The target is S-adenosylmethionine:tRNA-ribosyltransferase-isomerase from Rhodanobacteraceae, possibly just one domain of it. The binding site is largely helical, with adjoining loops, and mixes charged and nonpolar side chains.

Target sequence: MIRRADPPRQIPVFMVQLPDDELSDTIRACVLQMLGARGTGTTIDIHDAARSVALRIGCDWRDLMRPLRTVATTMIEAGILDATQGEAAVDIRHARGPVRLRLREAAPAWPD

The binder is an antibody Fv with a heavy chain (HC) and a light chain (LC), each numbered sequentially. Residues without an HC or LC label belong to the target. All structures and binding effects here are computed, and none has been tested by experiment.

Starting design, the first lead: VH: QVQLQESGPGLVKPSQTLSLSCTVSGGSLSTERWTLSWIRQYPGKGLEWIGYIITGVDTLYNPSLKSRITISQHTSENQFSLKLNSVTVADTAVYYCARALDPDRPGSGFGIWGQGTMVTVSS VL: QSVLTQPPSASGSPGQSVTISCTGTSSNIRYRNYFSWYQHHPGKAPKLIISEDTNRPSGVPDRFSGSKSGNTASLTVSGLQAEDEAEYYCSSPAGDGNRVFGGGTKLTVL

Backbone model:
Amino acid sequence: MIRRADPPRQIPVFMVQLPDDELSDTIRACVLQMLGARGTGTTIDIHDAARSVALRIGCDWRDLMRPLRTVATTMIEAGILDATQGEAAVDIRHARGPVRLRLREAAPAWPD
Amino acid sequence: QVQLQESGPGLVKPSQTLSLSCTVSGGSLSTERWTLSWIRQYPGKGLEWIGYIITGVDTLYNPSLKSRITISQHTSENQFSLKLNSVTVADTAVYYCARALDPDRPGSGFGIWGQGTMVTVSS
Amino acid sequence: QSVLTQPPSASGSPGQSVTISCTGTSSNIRYRNYFSWYQHHPGKAPKLIISEDTNRPSGVPDRFSGSKSGNTASLTVSGLQAEDEAEYYCSSPAGDGNRVFGGGTKLTVL
């Protein structure tokens, strides 16, 4: 039965140094790999990012939307990513409509 | 009814590039997301996954083959392609393309398979 | 990284049940590590018979069943019939997006 949902996985915003959330680490690594492979200045749709993560871990991509938004928010706050709609930077938590992710140039080092 | 059909050369010489196509019928690459894999079977041996493509999104390759593989989609021709560079006799196999049972759930397995095409690498 | 280990052969008489095991050696994502099973008759394409540990796709007889405990998946073929003689492969995600197949089990119907 699919009506029972697992609890959402949460990453506290100011706890970006936590080393051992396996799902969050996988999401971060996957997003960085996808954007790095596409090259500087490229963007990906957040739903397509979820599909790529789902391919890597073998789950339904829709189950990844909440964890992905949480991880992306921490990466944006750390200066690693931008979220955009068109050319405008947006707050991923409040944006309505299609959202894209992009690497920021000169991003700070992210702990592995 | 969705069907997949592989095509390509039956014989390739060592050091050449193997090029295969996978033609889709009964479905459309322009209107649907597909998770498609290439998979091969060595003569008298088991199956090996070569790589995935999610249409319009991403590709992932078997790490042991990654330096030699390119998987592409050709949406206007309703096709996928596989290129494998610098082949040796160890690349002799039946090559299949296969679609995920549920493209939204890549863990769902390879639900639709082509009939396969035999490729022999020989001098 | 992951290796899927299957017995190389299995056998049973018509009407009996046979269970084929598939054991992984590692798991990178504990709650999303699904197994699938394929039946392969020589000269034909492989056929998906079990999806996501236990699900039988449409058209697969209910005498095929799958289960999982930890990193071990099991395929059980009950009411064994002559046409079940084939090679059976398990598959699962491996770390970093890779996919792996087990080495295969040749099922003989005696």
């Amino acid at each position: 039965m699919i009506r029972r949902a697992d609890p959402p996985r949460q990453i506290p915003v100011f706890m970006v140094q936590l080393p051992d959330d396996e799902l969050s680490d996988t999401i971060r690594a996957c997003v960085l790999q996808m954007l790095g492979a596409r090259g500087t200045g490229t963007t990906i749709d957040i739903h397509d990012a979820a599909r790529s993560v789902a391919l890597r871990i073998g789950c339904d991509w829709r189950d990844l939307m909440r964890p992905l938004r949480t991880v992306a928010t921490t990466m944006i706050e750390a200066g690693i990513l931008d979220a955009t709609q068109g050319e405008a930077a947006v707050d991923i938590r409040h944006a309505r409509g299609p959202v894209r992710l992009r690497l920021r140039e000169a991003a700070p080092a992210w702990p592995d | 009814q969705v069907q997949l059909q592989e095509s390509g050369p039956g014989l390739v010489k060592p050091s050449q590039t193997l090029s295969l196509s996978c033609t889709v019928s009964g479905g459309s690459l322009s209107t649907e997301r597909w998770t498609l894999s290439w998979i091969r079977q060595y003569p008298g041996k088991g199956l090996e996954w070569i790589g995935y493509i999610i249409t319009g999104v991403d590709t992932l390759y078997n790490p042991s083959l990654k330096s030699r593989i390119t998987i592409s989609q050709h949406t206007s021709e309703n096709q996928f392609s596989l290129k494998l560079n610098s082949v040796t006799v160890a690349d002799t196999a039946v090559y299949y393309c296969a679609r995920a049972l549920d493209p939204d759930r890549p863990g769902s397995g390879f639900g639709i398979w082509g009939q396969g095409t035999m490729v022999t690498v020989s001098s | 990284q992951s290796v899927l280990t299957q017995p190389p052969s299995a056998s049973g008489s018509p009407g009996q049940s046979v269970t084929i095991s598939c054991t992984g050696t590692s798991s990178n994502i504990r709650y999303r590590n699904y197994f699938s099973w394929y039946q392969h008759h020589p000269g034909k394409a492989p056929k998906l018979i079990i999806s996501e540990d236990t699900n039988r796709p449409s058209g697969v007889p209910d005498r095929f069943s799958g289960s999982k405990s930890g990193n071990t998946a099991s395929l059980t073929v009950s009411g064994l019939q002559a046409e079940d003689e084939a090679e059976y492969y398990c598959s699962s995600p491996a770390g970093d997006g890779n996919r792996v197949f087990g080495g295969g089990t040749k099922l003989t119907v005696l």

Mutant 1 is HC p.Ile54Trp/p.Pro106Met with LC p.Arg30His. HC Ile54 in CDR-H2 packs against Arg51 and Leu55, HC Pro106 in CDR-H3 rests on Ala54 and Leu55, and LC Arg30 grazes Glu22. How do larger residues around Leu55 fare?

Result: The mutant is expected to be a much weaker binder, and it finds no reliable placement on the target. Tryptophan may crowd the helix, or losing proline may loosen CDR-H3.

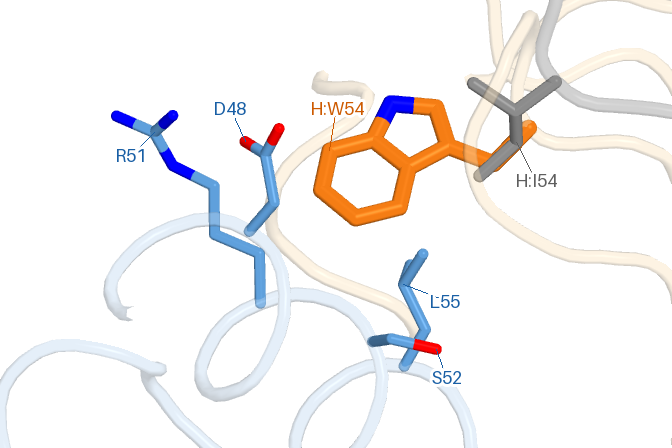
HC p.Ile54Trp near Arg51 and Leu55, with the old side chain gray, the new one orange and target residues blue. Each close-up shows one of several predicted models, with close polar atoms joined by dashes; the text goes by what most predictions agree on, which may be fewer bonds.

Mutant 2 combines HC p.Leu60Val/p.Arg105Gly with LC p.Tyr31Val/p.Arg32Tyr. HC Leu60 lies against Leu55 and Arg56, and HC Arg105 against Asp60, while neither LC residue has a steady partner. What follows?

Result: The modelled interaction gets weaker. LC Val31 meets Ile57, and LC Tyr32 packs on Val13, Phe14 and Cys59 and forms a backbone hydrogen bond with Ile57. However, the shortened HC residues hardly reach the target, and HC Asp104 loses its hydrogen bonds to Trp61. The HC losses seem to outweigh the LC gains.

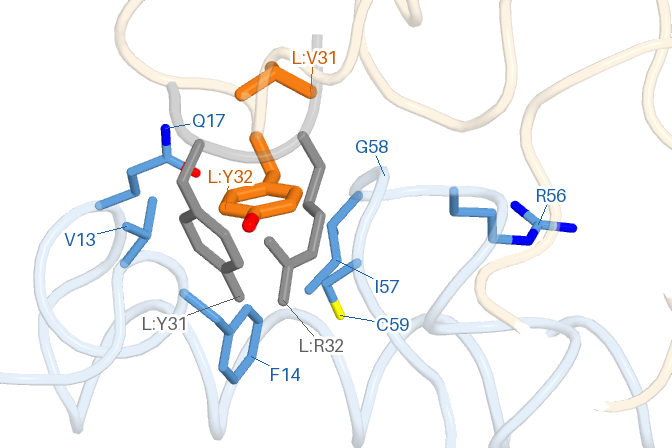
LC p.Tyr31Val/p.Arg32Tyr beside Val13, Phe14, Ile57 and Cys59.

Mutant 3 carries HC p.Arg33Tyr/p.Leu60Ile/p.Gly107Arg. HC Arg33 in CDR-H1 forms a salt bridge with Asp48 but lies against the like-charged Arg51. HC Leu60 contacts Leu55 and Arg56, and HC Gly107 brushes Gly58. Which way does the prediction move?

Result: The modelled interface deteriorates. HC Tyr33 hydrogen-bonds to Asp48 and packs on Arg51, and HC Ile60 keeps leucine's partners. HC Arg107 only skims the target, while HC Asp104 loses its backbone bond to Trp61, perhaps because replacing glycine distorts CDR-H3.

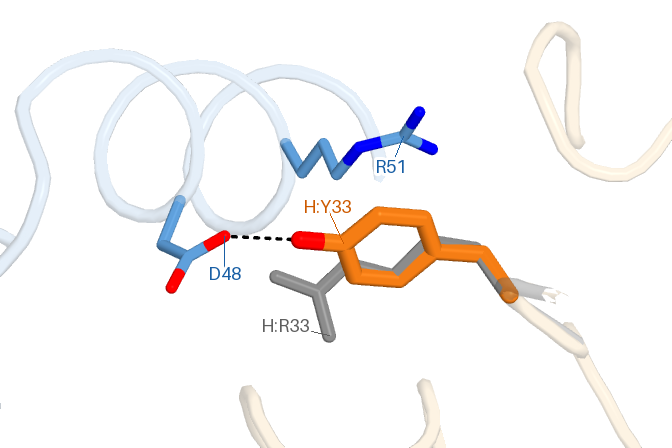
HC p.Arg33Tyr with Asp48 and Arg51, the old binder overlaid on the new pose.

Mutant 4 is HC p.Ile54Trp/p.Asp58Gln/p.Pro106Tyr. HC Ile54 and HC Pro106 both touch Leu55, while HC Asp58 hydrogen-bonds to Ser52 and pairs with Arg56. What do two aromatic rings and a neutral amide do here?

Result: The edits are predicted to destabilize the complex severely, leaving no trustworthy pose. Crowding around Leu55 is again plausible, and glutamine cannot form the salt bridge.

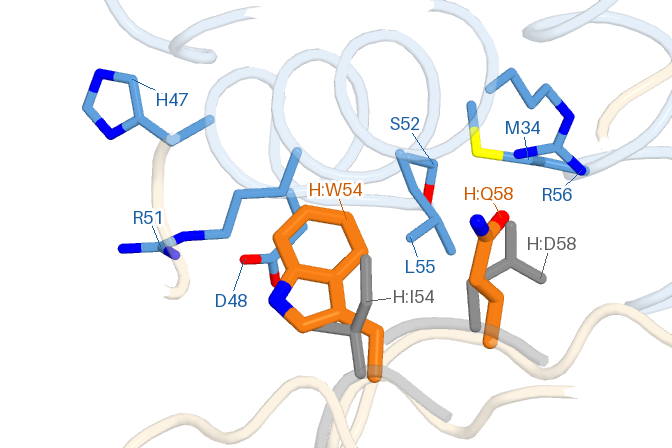
HC p.Ile54Trp/p.Asp58Gln overlaid on the earlier pose, near Arg51, Ser52, Leu55 and Arg56.

Mutant 5 joins HC p.Leu60Tyr/p.Gly107Arg to LC p.Asp96Glu. HC Leu60 packs on Leu55 and Arg56, HC Gly107 lightly touches Gly58, and LC Asp96 has no lasting contact. Does extra reach help or hurt?

Result: A far weaker binder is expected. HC Tyr60 hydrogen-bonds to Ser52 and keeps Leu55 but leaves Arg56. HC Arg107 meets Cys59, and LC Glu96 grazes Arg56. HC Ile54 slips off Arg51, and the HC Asp104 backbone bond to Trp61 disappears, as in the previous mutant with HC Arg107. The added bulk may displace established contacts.

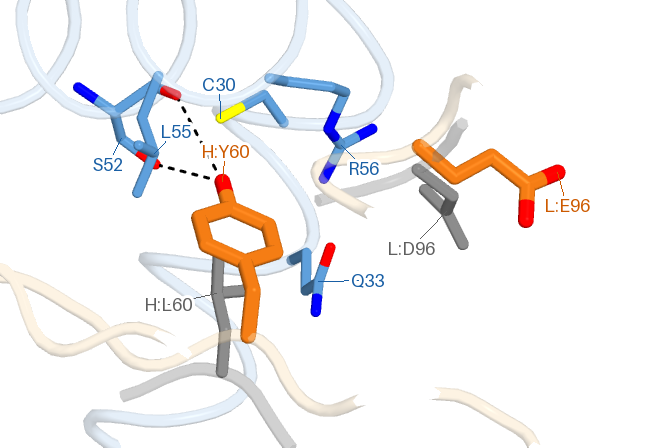
HC p.Leu60Tyr and LC p.Asp96Glu around Ser52, Leu55 and Arg56.

Mutant 6 has HC p.Asp58Leu/p.Arg105His and LC p.Gly97Glu. HC Asp58 engages Ser52 and Arg56, HC Arg105 rests on Asp60, and LC Gly97 just reaches Arg56. What happens when the acid near Arg56 changes chains?

Result: The modelled interaction becomes much weaker, with no dependable pose. Leucine can make neither of aspartate's polar bonds, and LC Glu97 apparently does not compensate.

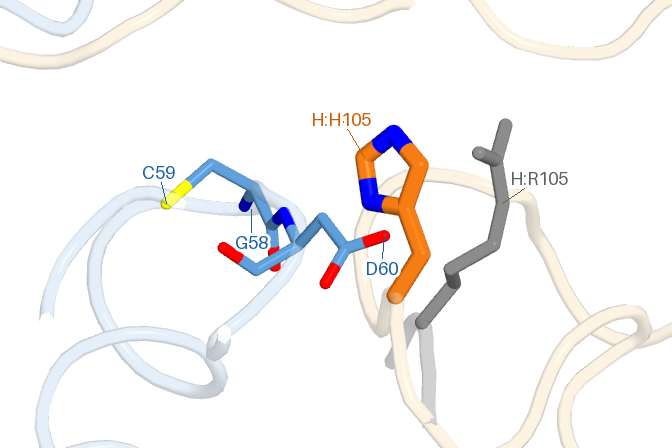
HC p.Arg105His beside Gly58, Cys59 and Asp60.

Mutant 7 is HC p.Arg33Tyr/p.Asp58Asn/p.Asp104Ser with LC p.Tyr31His. HC Arg33 pairs with Asp48, and HC Asp58 with Arg56. HC Asp104 bridges Arg51 and Arg62 and hydrogen-bonds to Trp61, while LC Tyr31 has no steady partner. How does a less charged binder do?

Result: The modelled interface deteriorates sharply, and no convincing arrangement emerges. Removing both acids that face the target's arginines is the likeliest cause, though neither is tested alone.

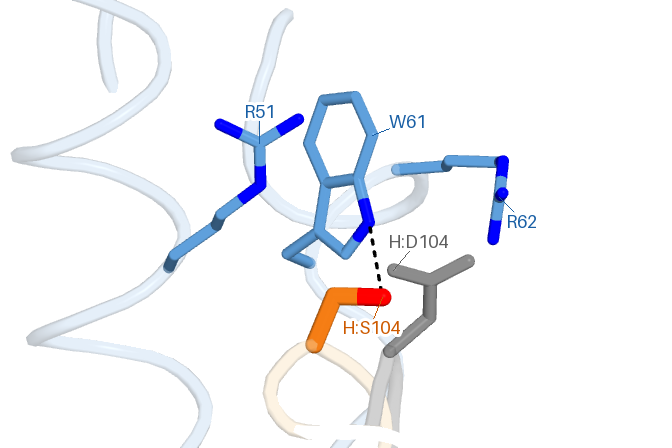
HC p.Asp104Ser with Arg51, Trp61 and Arg62.

Mutant 8 pairs HC p.Arg33Tyr with LC p.Tyr34Val/p.Arg56Trp. HC Arg33 touches both Asp48 and Arg51, LC Tyr34 grazes Gly58, and LC Arg56 makes no steady contact. What is the effect?

Result: This mutant is expected to be a stronger binder and becomes the current lead. The pose shifts, with HC Tyr33 hydrogen-bonding to Asp48 and packing on Arg51, which HC Pro106 now also touches. LC Val34 settles on Gly58, and LC Trp56 finds no partner. HC Asp104 loses its salt bridge to Arg51. Relief of charge repulsion may help, but HC Tyr33 also appears in mutants 3 and 7, so the accompanying edits matter.

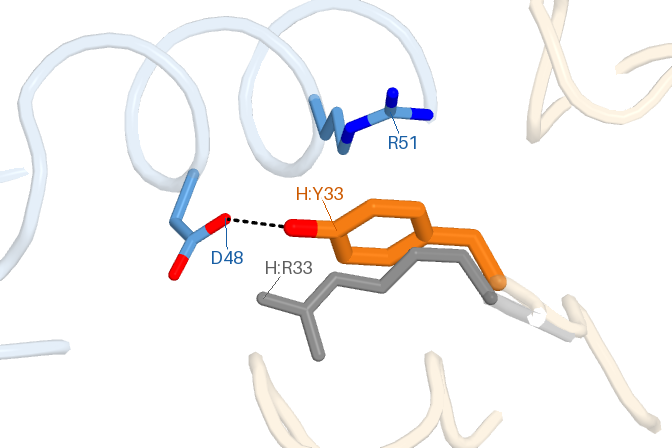
HC p.Arg33Tyr against Asp48 and Arg51, the old binder overlaid on the new pose.

Mutant 9 adds HC p.Tyr33Asp/p.Tyr52Leu and LC p.Arg32Lys/p.Asn33Lys to the current lead. HC Tyr33 contacts Asp48 and Arg51, and HC Tyr52 sits on Leu55. LC Arg32 brushes Ile57, and LC Asn33 has no partner. How does an acid beside Arg51 compare?

Result: The modelled interaction is essentially unchanged, so the current lead stays. In a shifted pose, HC Asp33 gives up the Asp48 hydrogen bond for a salt bridge to Arg51, possibly an even trade. HC Leu52 still covers Leu55, and the lysines make little contact.

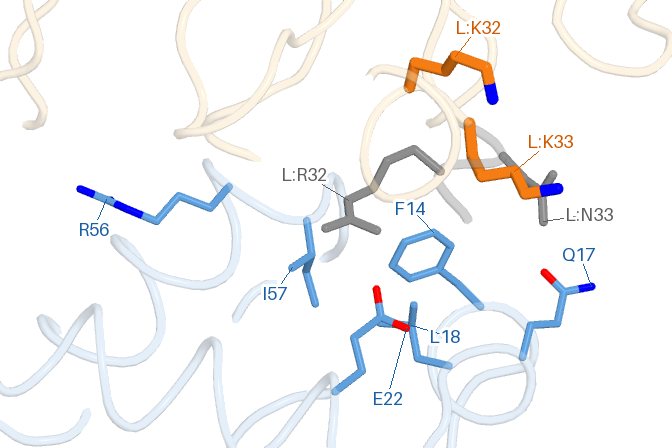
LC p.Arg32Lys/p.Asn33Lys near Phe14 and Ile57.

Mutant 10 is HC p.Ile54Leu/p.Ala100Leu with LC p.Pro93Phe. HC Ile54 packs on Arg51 and Leu55, HC Ala100 has no steady contact, and LC Pro93 in CDR-L3 skims Leu55, Arg56 and Gly58. What comes of these nonpolar replacements?

Result: They are predicted to stabilize the complex, and all are carried forward. HC Leu54 keeps the same partners, HC Leu100 grazes Leu55, and LC Phe93 packs on Ile57 and Gly58. As the pose shifts, HC Asp104 regains its Arg51 salt bridge and HC Gly107 forms a backbone bond with Gly58, although HC Arg105 nears the like-charged Arg62. Filling spare room may seat the loops better.

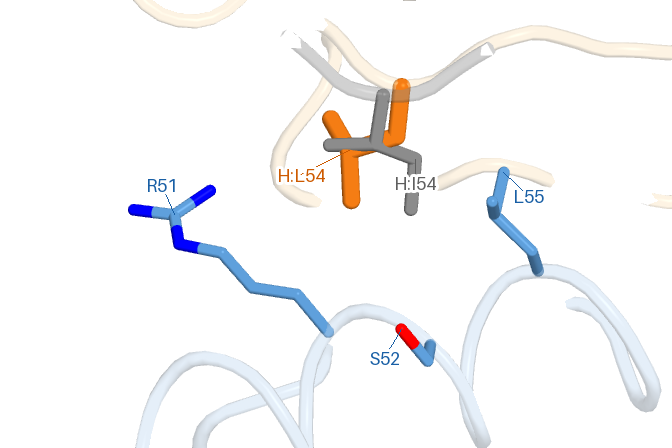
HC p.Ile54Leu alongside Arg51, Ser52 and Leu55.

Mutant 11 carries HC p.Tyr52His/p.Leu60Glu/p.Gly107Asn. HC Tyr52 and HC Leu60 touch Leu55, the latter also Arg56, and HC Gly107 bonds to the Gly58 backbone. How do polar residues fare in their places?

Result: The expected binding is about the same, and the current lead is kept. HC His52 still packs on Leu55, and HC Asn107 hydrogen-bonds to the Gly58 backbone. HC Glu60 barely reaches Arg56, and HC Asp58 loses its salt bridge there. New CDR-H3 contacts with Ile2, Arg51 and Cys59 may offset those losses.

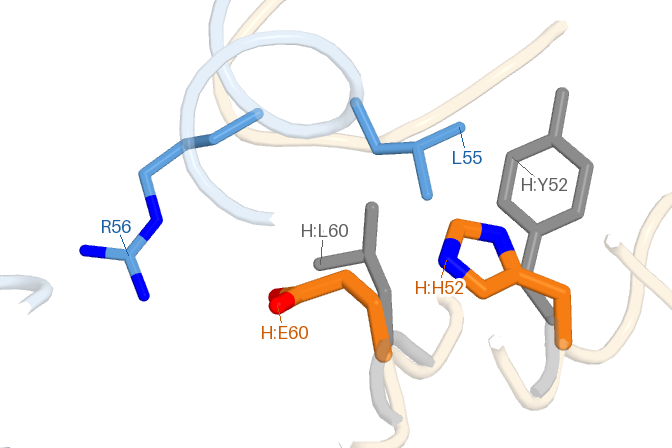
HC p.Tyr52His/p.Leu60Glu by Leu55 and Arg56, the old binder overlaid on the new pose.

Mutant 12 is HC p.Leu54Asp/p.Asp104Lys with LC p.Val34Ser. HC Leu54 rests on Arg51 and Leu55, HC Asp104 engages Arg51, Trp61 and Arg62, and LC Val34 lies on Gly58. What does rearranging the charges do?

Result: The complex is predicted to be greatly destabilized and has no credible pose. Lysine probably repels the arginines, while aspartate makes a poor partner for nonpolar Leu55.

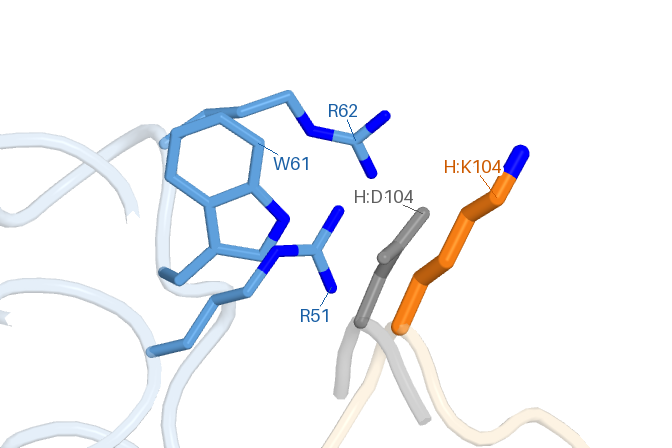
HC p.Asp104Lys overlaid on the earlier pose, with Arg51, Trp61 and Arg62.

Mutant 13 combines HC p.Leu54Gly with LC p.Tyr31Leu/p.Arg32Ser. HC Leu54 contacts Arg51 and Leu55. In the current lead, LC Tyr31 packs on Glu22 and Ile57, and LC Arg32 grazes Ile57. What is the effect of smaller residues?

Result: The modelled interaction gets far weaker. HC Gly54 and LC Ser32 lose touch with the target, and LC Leu31 moves to Val16. The pose shifts, breaking the hydrogen bond from HC Tyr33 to Asp48 and the backbone bond from HC Asp104 to Trp61. Glycine may leave the helix unsupported.

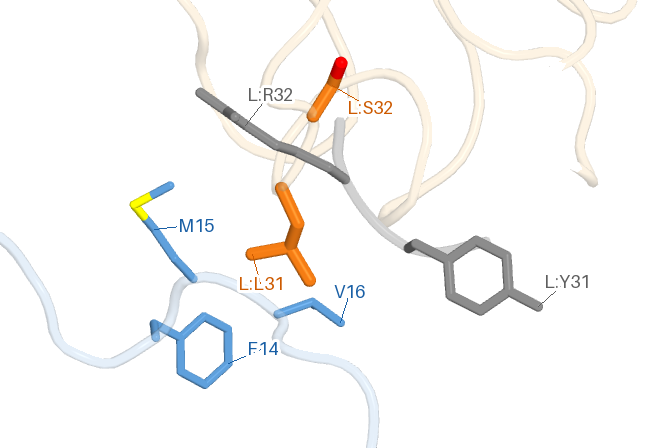
LC p.Tyr31Leu/p.Arg32Ser near Phe14, Met15 and Val16, the old binder overlaid on the new pose.

Mutant 14 has HC p.Val57Ile/p.Pro106Leu and LC p.Phe93Leu. HC Val57 packs on Asp48 and bonds to Arg38 through its backbone. HC Pro106 covers Ala54 and Leu55, and LC Phe93 covers Ile57 and Gly58. How much do exchanges among nonpolar residues matter?

Result: The modelled interface deteriorates greatly. HC Ile57 keeps its contacts, but HC Leu106 trades Ala54 for Gly58, and LC Leu93 retains only Ile57. The shifted pose loses the hydrogen bonds from HC Tyr33 to Asp48 and from HC Gly107 to Gly58. Every replacement of HC Pro106 so far accompanies a large predicted loss, suggesting that its ring shapes the loop.

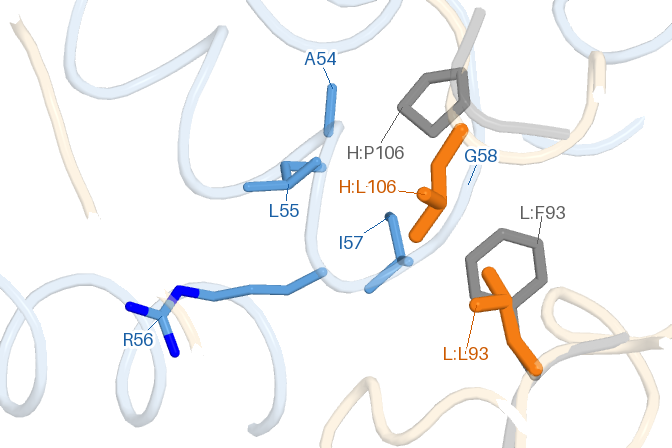
HC p.Pro106Leu and LC p.Phe93Leu along Ala54 to Gly58, the old binder overlaid on the new pose.

Mutant 15 is HC p.Thr35Ile/p.Tyr52Leu with LC p.Tyr31Arg/p.Asp96Asn. HC Thr35 barely meets Leu55, and HC Tyr52 packs on it. LC Tyr31 touches Glu22 and Ile57, while LC Asp96 has no steady partner. Where does this combination land?

Result: A stronger binder is expected, and it becomes the current lead. HC Ile35, HC Leu52 and HC Asp58 all pack on Leu55. LC Arg31 has no steady contact, and LC Asn96 grazes Arg56. LC Gly97 and LC Arg99 gain hydrogen bonds to the backbones of Arg56 and Leu55, respectively, while HC Gly107 loses its bond to Gly58. Closer enclosure of Leu55 is a plausible explanation, though no edit is isolated.

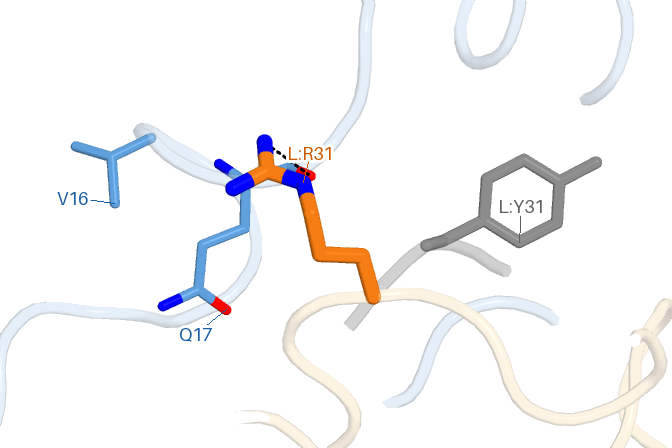
LC p.Tyr31Arg near Val16 and Gln17, the old binder overlaid on the new pose.

Mutant 15, which inherits the edits of mutants 8 and 10, is the best design overall. It is expected to be a much stronger binder than the start, with a confidently modelled interface.

Final design: VH: QVQLQESGPGLVKPSQTLSLSCTVSGGSLSTEYWILSWIRQYPGKGLEWIGLILTGVDTLYNPSLKSRITISQHTSENQFSLKLNSVTVADTAVYYCARLLDPDRPGSGFGIWGQGTMVTVSS VL: QSVLTQPPSASGSPGQSVTISCTGTSSNIRRRNVFSWYQHHPGKAPKLIISEDTNWPSGVPDRFSGSKSGNTASLTVSGLQAEDEAEYYCSSFAGNGNRVFGGGTKLTVL

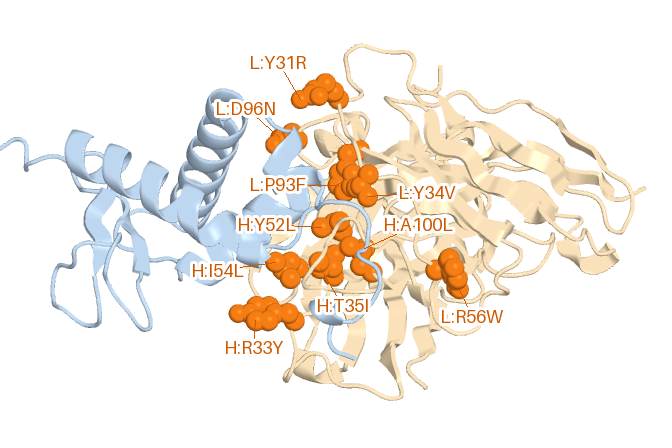
The final complex, with the target pale blue, the binder pale orange and side chains that differ from the start as orange spheres.

For this target, the predictions favor surrounding Leu55 with moderately sized nonpolar side chains: isoleucine at HC 35, leucine at HC 52, 54 and 60, and proline at HC 106. They favor acids facing the arginines, with HC Asp104 at Arg51, Trp61 and Arg62, and HC Asp58 at Ser52 and Arg56. Tyrosine at HC 33 suits Asp48 and Arg51, while phenylalanine at LC 93 covers Gly58. Hydrogen bonds from HC Val57, LC Gly97 and LC Arg99, and salt bridges from HC Arg105 to Asp60 and LC Arg30 to Glu22, round out the interface.

The predictions argue against tryptophan, aspartate or glycine at HC 54, arginine at HC 107, and replacing HC Asp58, HC Asp104 or HC Pro106. Because the edits always come in groups, each of these preferences is an inference.